Editing a minibinder against a UPF0033 domain protein

The target is a UPF0033 domain-containing protein from Lactobacillaceae, or possibly one domain of it: MNYKLDTSGKDCPIPLIELKNAIKGKNKGDVIDLTFTCPEAVNNIPEYCEKNNYNIKEFTKNNNSWNIKVEI

The starting design is a 75-residue minibinder: SSEEEEKYRRFAQMMVRAFIREGESMSEEELENLIDDLTDVLKVQFDLSDEEAEKFREFLEKLKKEILREKARRR

In silico complex, binder last:
Amino acid sequence: MNYKLDTSGKDCPIPLIELKNAIKGKNKGDVIDLTFTCPEAVNNIPEYCEKNNYNIKEFTKNNNSWNIKVEI
Amino acid sequence: SSEEEEKYRRFAQMMVRAFIREGESMSEEELENLIDDLTDVLKVQFDLSDEEAEKFREFLEKLKKEILREKARRR
Repeated sequence: MNYKLDTSGKDCPIPLIELKNAIKGKNKGDVIDLTFTCPEAVNNIPEYCEKNNYNIKEFTKNNNSWNIKVEI
Repeated sequence: SSEEEEKYRRFAQMMVRAFIREGESMSEEELENLIDDLTDVLKVQFDLSDEEAEKFREFLEKLKKEILREKARRR
């Protein structure tokens, strides 16, 4: 299943915390479609995904925001 | 390495600042949940031992007590 999570306007590390909580109770293969605007998450979220073996399906930048799709 | 230690220090400091800022509006239960979340993320991000993670948690627990004391004083 695909789940949208919008963390626009929230400071780091809050978007990563929200991602962590959104992953809870999800199934392998589910995708979290996360939007964030804090620049440090550009590095921190991919590192967290790598450490937990979550697959990054897409990672794009639009003006003042980023979108990352994380497969559990 | 000294680079990884500096990265840890900056990340932990960012977490502490966010905890204090966000915690002003949180209940005790919300603060406890945030402590769990921040500690878990830090542990994963930097491969902390259980002991290292517990020390960070204990630090946040002390901050939680101060936040709650401050809120109680304001009524």

The site combines a hydrophobic patch, including target Pro13, Ile14, Leu16, Ile17 and Tyr48, with several charged residues. The binder's first helix forms salt bridges to target Asp11 and Glu47. Its second helix and the following loop cover much of the patch and pair aspartates with target Lys20, Lys24 and Lys51.

All structures and outcomes here are computed, with no experimental confirmation. Each candidate is made from, and compared with, the best design so far, called the baseline.

1. Would editing binder Met15 to Ser, Glu22 to Asp and Asp37 to Ser be worthwhile for binding? Result: No, predicted binding declines sharply. In the baseline, Asp37 rests against target Ile17, pairs with Lys20 and Lys24, and hydrogen-bonds to Asn21. A short, neutral serine cannot supply those salt bridges. That is a plausible cause, but the edits arrive together and the candidate has no reliable bound pose to inspect.

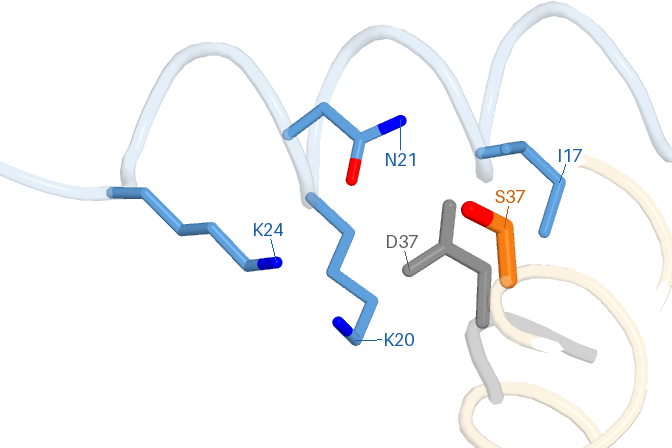
Binder Asp37 (gray) to Ser (orange), with target Ile17, Lys20, Asn21 and Lys24 in blue. Throughout, dashed lines are the polar contacts of just the one model drawn; the discussion ignores those that don't recur across predictions.

2. How does binder Glu22 to Phe rate as an edit? Result: Very harmful, the prediction says. Both side chains lie against target Ile14 from the first helix, while elsewhere binder Asp37 loses its salt bridge to target Lys24. These contacts hardly explain so large a drop, but they show that a hydrophobic neighbour does not guarantee a welcome for an aromatic ring.

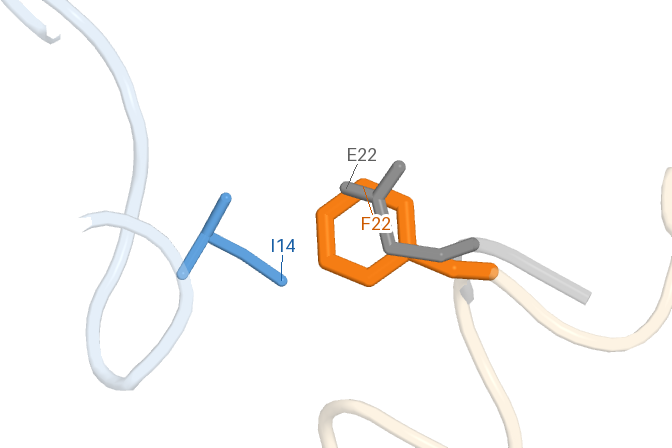
Binder Glu22 to Phe, beside target Ile14.

3. What does binder Gln45 to Ile do to the bound state? Result: It is predicted to stabilise it. On the second helix, glutamine hydrogen-bonds to the backbone of target Asn44 and leans on Tyr48, whereas isoleucine packs against Glu47. A glutamate has a hydrocarbon stem beneath its charge, so an aliphatic partner may suit this spot better than a polar amide that must shed water. Ile45 joins the baseline.

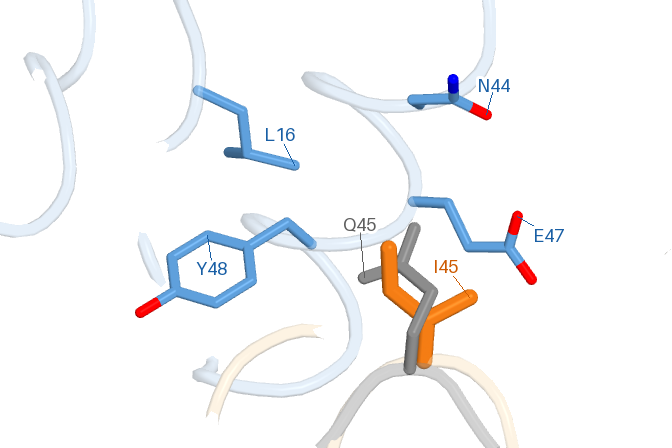
Binder Gln45 to Ile, among target Leu16, Asn44, Glu47 and Tyr48.

4. Is binding worse or better with binder Lys7 to Arg? Result: Neither; predicted binding is about the same. Either positive side chain reaches from the first helix to form a salt bridge with target Glu47, so arginine appears to add nothing new. The baseline keeps Lys7.

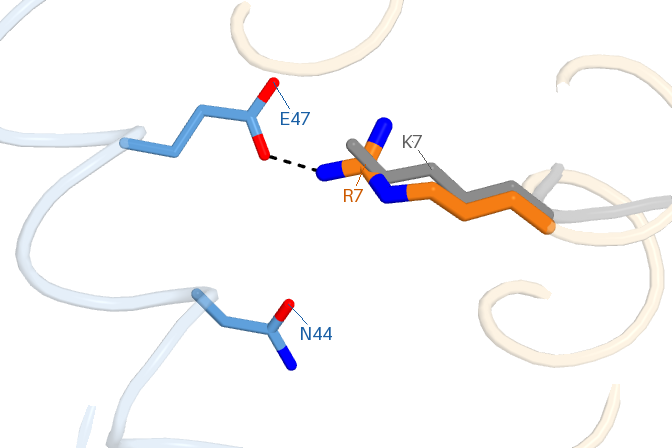
Binder Lys7 to Arg, near target Asn44 and Glu47.

5. True or false: editing Leu34 to Ala, Asp37 to Ala and Val44 to Asn costs the binder some binding? Result: True, and the predicted loss is large. All three sit on the second helix, where Leu34 grazes target Ile17, Asp37 engages Ile17, Lys20, Asn21 and Lys24, and Val44 covers Tyr48 and Lys51. The candidate cannot be placed on the target with confidence. Removing charge and hydrophobic surface together probably undermines this helix's grip, though no single edit can be blamed.

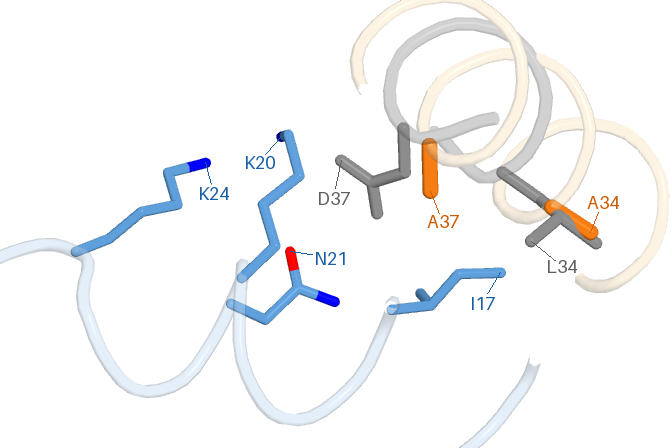
Binder Asp37 to Ala and Leu34 to Ala, with target Ile17, Lys20, Asn21 and Lys24.

6. Does the binder hold the target better with Lys7 to Asn, Met14 to Glu and Asp40 to Ser? Result: No, modelled binding is far worse. Asn7 gives up the salt bridge to target Glu47, and Ser40 the one to Lys20. Met14 had nestled against target Cys12, Pro13 and Glu40, but its replacement puts a negative charge beside Glu40. Other contacts come and go, and the likely burden is lost attraction combined with new repulsion.

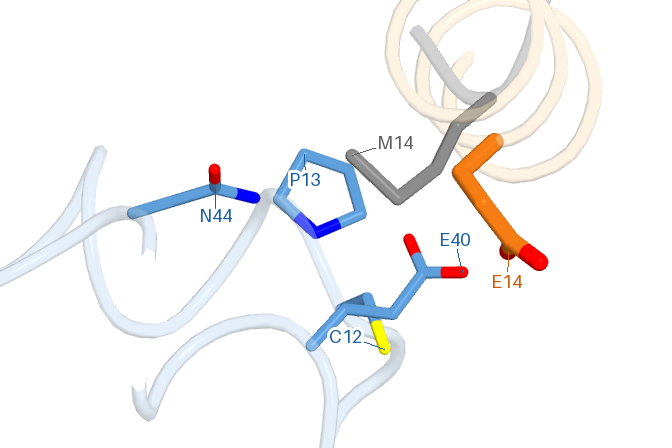
Binder Met14 to Glu, facing target Cys12, Pro13, Glu40 and Asn44.

7. Would binder Met14 to Asp, Val44 to Thr and Ile45 to Leu be worth keeping? Result: No, predicted binding declines. Thr44 retains contact with target Tyr48 and Lys51, Leu45 reaches Tyr48 as well as Glu47, and both make backbone hydrogen bonds to Lys51. Asp14, however, again sets an acid next to target Glu40. That repulsion, along with the lost methionine packing, may outweigh the added contacts.

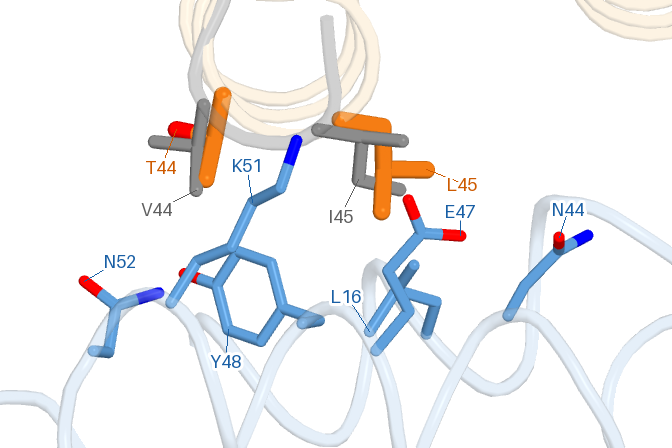
Binder Ile45 to Leu and Val44 to Thr, with target residues including Glu47, Tyr48 and Lys51.

8. How do binder Phe11 to Tyr, Asp40 to Glu and Ile45 to Phe rate together? Result: Strongly harmful to predicted binding. Tyr11 still meets target Asn44, Glu40 still pairs with Lys20, and Phe45 spreads across Leu16, Glu47, Tyr48 and Lys51. Its binder neighbours lose out: Val41 leaves target Leu16, Val44 leaves Tyr48, and Asp47 drops its salt bridge to Lys51. The bulky ring may be gaining its contacts by displacing theirs, although its effect is not isolated.

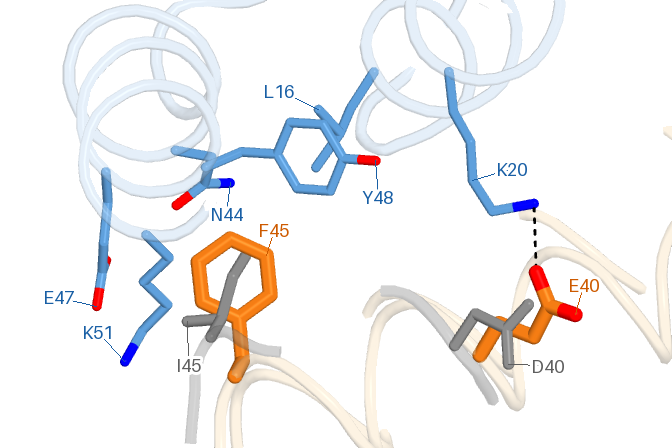
Binder Ile45 to Phe and Asp40 to Glu, with target residues including Leu16, Lys20, Glu47, Tyr48 and Lys51.

9. How do binder Val41 to Trp, Val44 to Trp and Asp47 to Glu affect the bound state? Result: It is heavily destabilised in the prediction. In the baseline, Val41 fits against target Leu16, Ile17 and Lys20, Val44 lies on Tyr48 and Lys51, and the loop's Asp47 pairs with Lys51. No dependable pose emerges after the edits. Two tryptophans are probably too large for the space the valines fill.

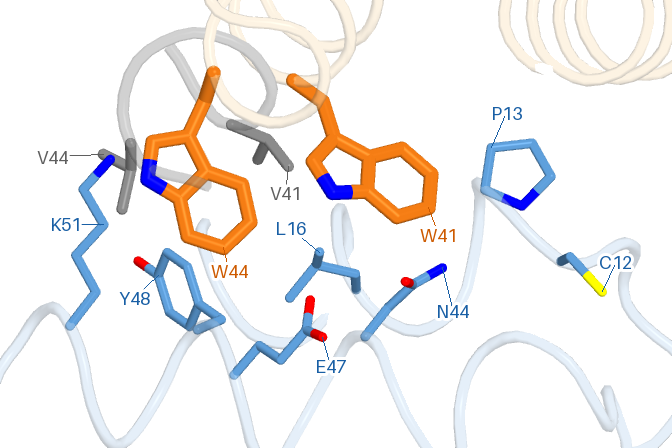
Binder Val41 to Trp and Val44 to Trp, with target residues including Pro13, Leu16, Tyr48 and Lys51.

10. Is binding worse or better with binder Leu34 to Val? Result: Much worse, as computed. Leucine only brushes target Ile17, valine makes no lasting target contact, and binder Val41 loses touch with target Lys20. So little change at the interface leaves the size of the drop unexplained. Leucine may support the binder's own fold, since valine is shorter and less favourable in a helix.

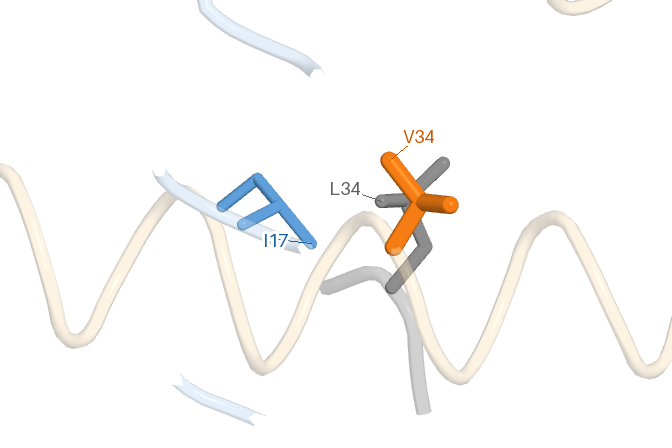
Binder Leu34 to Val, near target Ile17.

11. True or false: editing Met15 to Ser, Ile45 to Leu and Lys71 to Ile costs the binder some binding? Result: False; it gains predicted binding. Leu45 keeps target Glu47 and adds Tyr48, plus a backbone hydrogen bond to Lys51. Ser15 skims target Pro13 as methionine did, and position 71, on the third helix, has no steady target contact either way. Binder Phe11 gains target Pro13 and binder Ala18 gains Ile14, while Val41 loses target Lys20. Leucine's fit is a tempting explanation, but the credit belongs to the set, and all three edits enter the baseline.

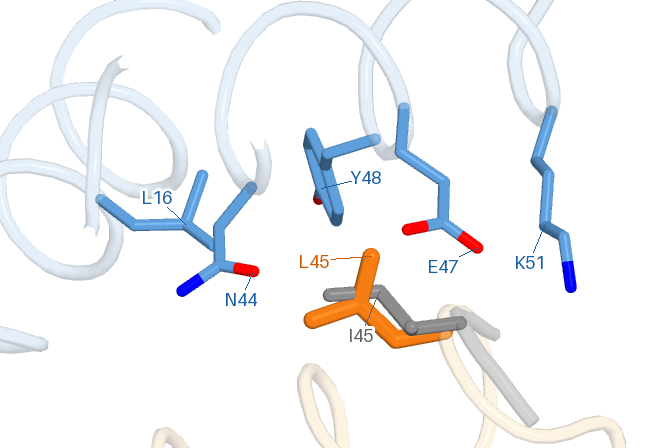
Binder Ile45 to Leu, among target Leu16, Asn44, Glu47, Tyr48 and Lys51.

12. Do binder Ser15 to Ala, Leu45 to Gln and Lys62 to Glu improve binding? Result: No, it is expected to be far weaker. Ala15 settles against target Pro13, and position 62 stays off the interface. Gln45 touches target Tyr48 and hydrogen-bonds to the backbones of Asn44 and Tyr48, but forfeits the Glu47 packing and the bond to Lys51. Although other edits accompany it, this fits candidate 3 in suggesting that position 45 prefers an aliphatic side chain.

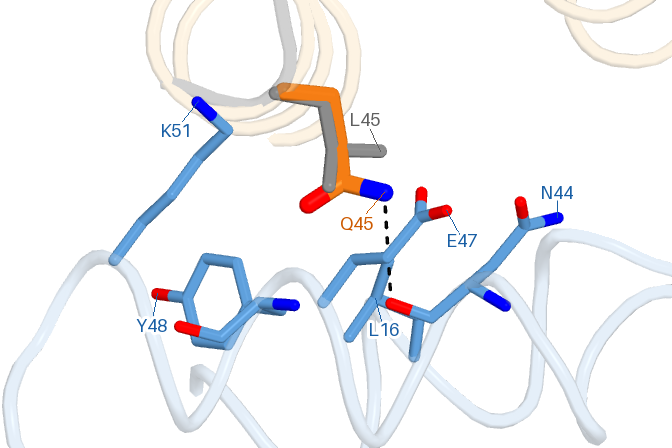
Binder Leu45 to Gln, among target Leu16, Asn44, Glu47, Tyr48 and Lys51.

13. Would binder Leu38 to Met, Val44 to Ile and Phe46 to Gln be worth adopting? Result: No, predicted binding falls steeply. Before the edits, Leu38 sits against target Pro13 and Ile17, Val44 against Tyr48 and Lys51, and Phe46 just reaches Lys51. Afterwards the binder's placement is uncertain. The first two edits may spoil a close fit, or losing the phenylalanine may loosen the binder's core; this candidate cannot separate those possibilities.

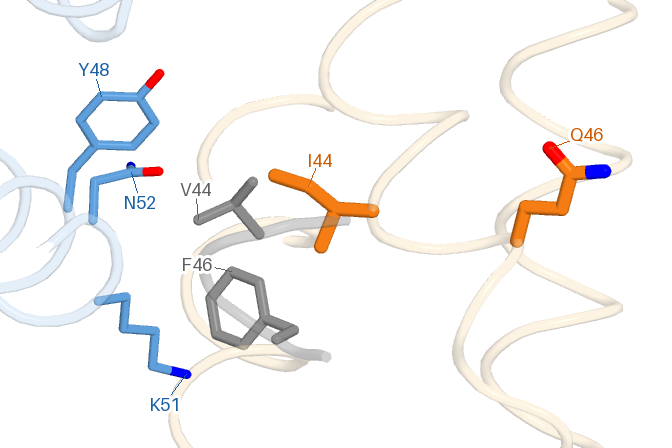
Binder Val44 to Ile and Phe46 to Gln, laid onto the baseline's pose beside target Tyr48, Lys51 and Asn52.

14. How do binder Phe11 to Tyr, Leu38 to Asp and Val44 to Ala rate? Result: Very harmful to modelled binding. Tyr11 keeps target Pro13 but loses Asn44, Asp38 keeps Ile17 but loses Pro13, and Ala44 scarcely reaches Tyr48 and Lys51. Binder Val41 also leaves target Ile17, and Leu45 loses its bond to Lys51. Thinner packing and a charge against the hydrophobic patch are both likely costs.

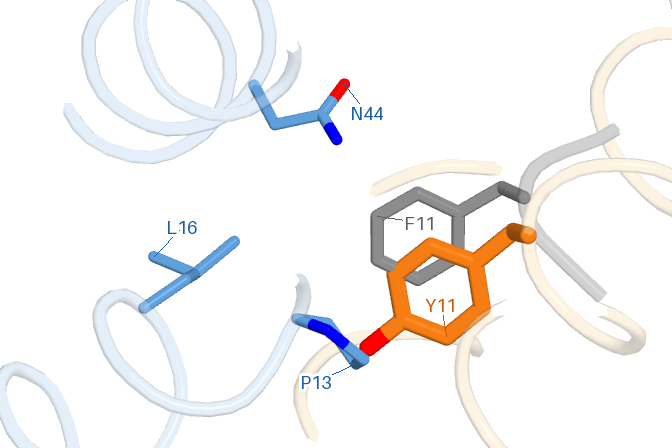
Binder Phe11 to Tyr, with target Pro13, Leu16 and Asn44.

15. What do binder Arg21 to Asn, Glu22 to Leu and Leu45 to Tyr do to the bound state? Result: They are predicted to destabilise it greatly. Asn21 abandons the salt bridge to target Asp11, while Leu22 stays on Ile14. Tyr45 preserves leucine's contacts and adds packing against target Asn44 and a hydrogen bond to Glu47, and binder Val41 regains target Lys20. The missing salt bridge may matter more than these gains, though a hydrophobic residue at 22 and a ring at 45 also featured in earlier losses.

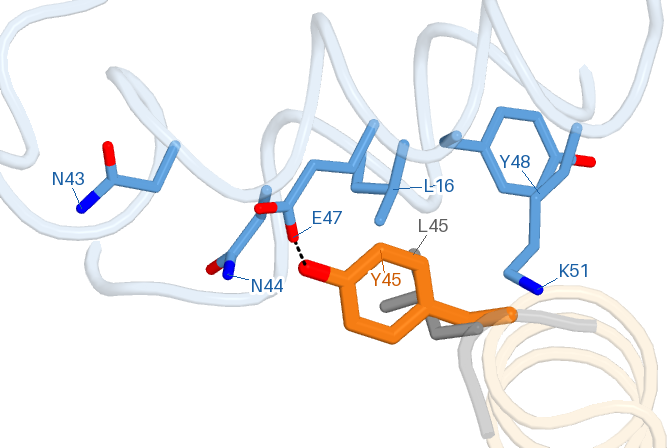
Binder Leu45 to Tyr, with target residues including Asn44, Glu47, Tyr48 and Lys51.

16. On the current baseline, is binding worse or better with binder Lys7 to Arg? Result: Neither; computed binding barely changes. Lys7 now has no steady partner on the target, and arginine restores the salt bridge to Glu47. As in candidate 4, no clear benefit follows, perhaps because water competes well for these charges. Lys7 stays.

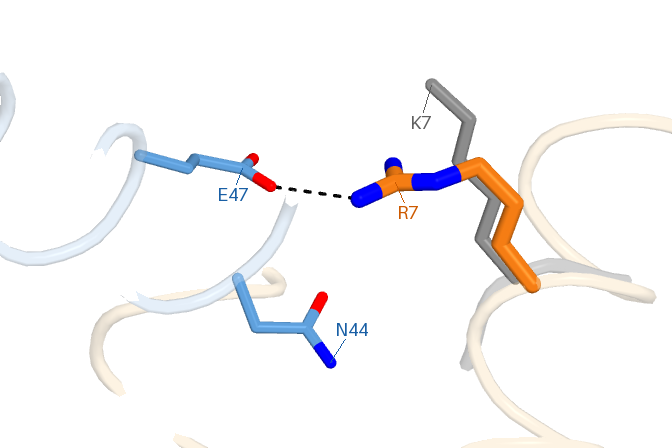
Binder Lys7 to Arg, alongside target Asn44 and Glu47.

The best design overall is candidate 11: SSEEEEKYRRFAQMSVRAFIREGESMSEEELENLIDDLTDVLKVLFDLSDEEAEKFREFLEKLKKEILREIARRR

It differs from the start by Met15 to Ser, Gln45 to Leu and Lys71 to Ile. Its predicted binding is far better than the starting design's, and its interface is modelled with confidence.

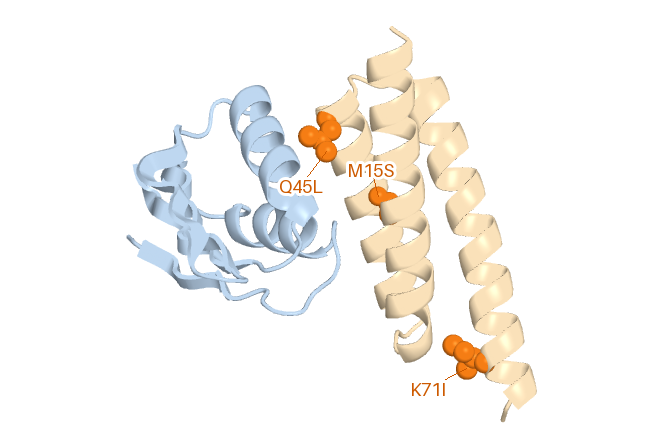
The final complex, with the target pale blue, the binder pale orange and the side chains that differ from the start as orange spheres.

For this target, the predictions favor a second helix with modestly sized aliphatic side chains: binder Leu38 on target Pro13 and Ile17, Val41 on Leu16 and Ile17, Val44 on Tyr48 and Lys51, and Leu45 on Glu47 and Tyr48. The evidence is cleanest at position 45, where isoleucine alone improves on glutamine. The first helix extends the packing, with Phe11 on target Pro13 and Asn44, Met14 on Cys12 and Glu40, and Ala18 and Glu22 on Ile14.

Around that packing, they favor complementary charges: binder Arg21 for target Asp11, Asp37 and Asp40 for Lys20, and Asp47 for Lys51. These were edited only in combinations, so their individual worth is uncertain. Lysine and arginine serve about equally at binder position 7.

The predictions argue against phenylalanine at binder position 22 and valine at 34, each costly on its own. More tentatively, they disfavor acids at 14 or 38 and aromatic bulk at 41, 44 or 45, even where a larger side chain touches more of the target.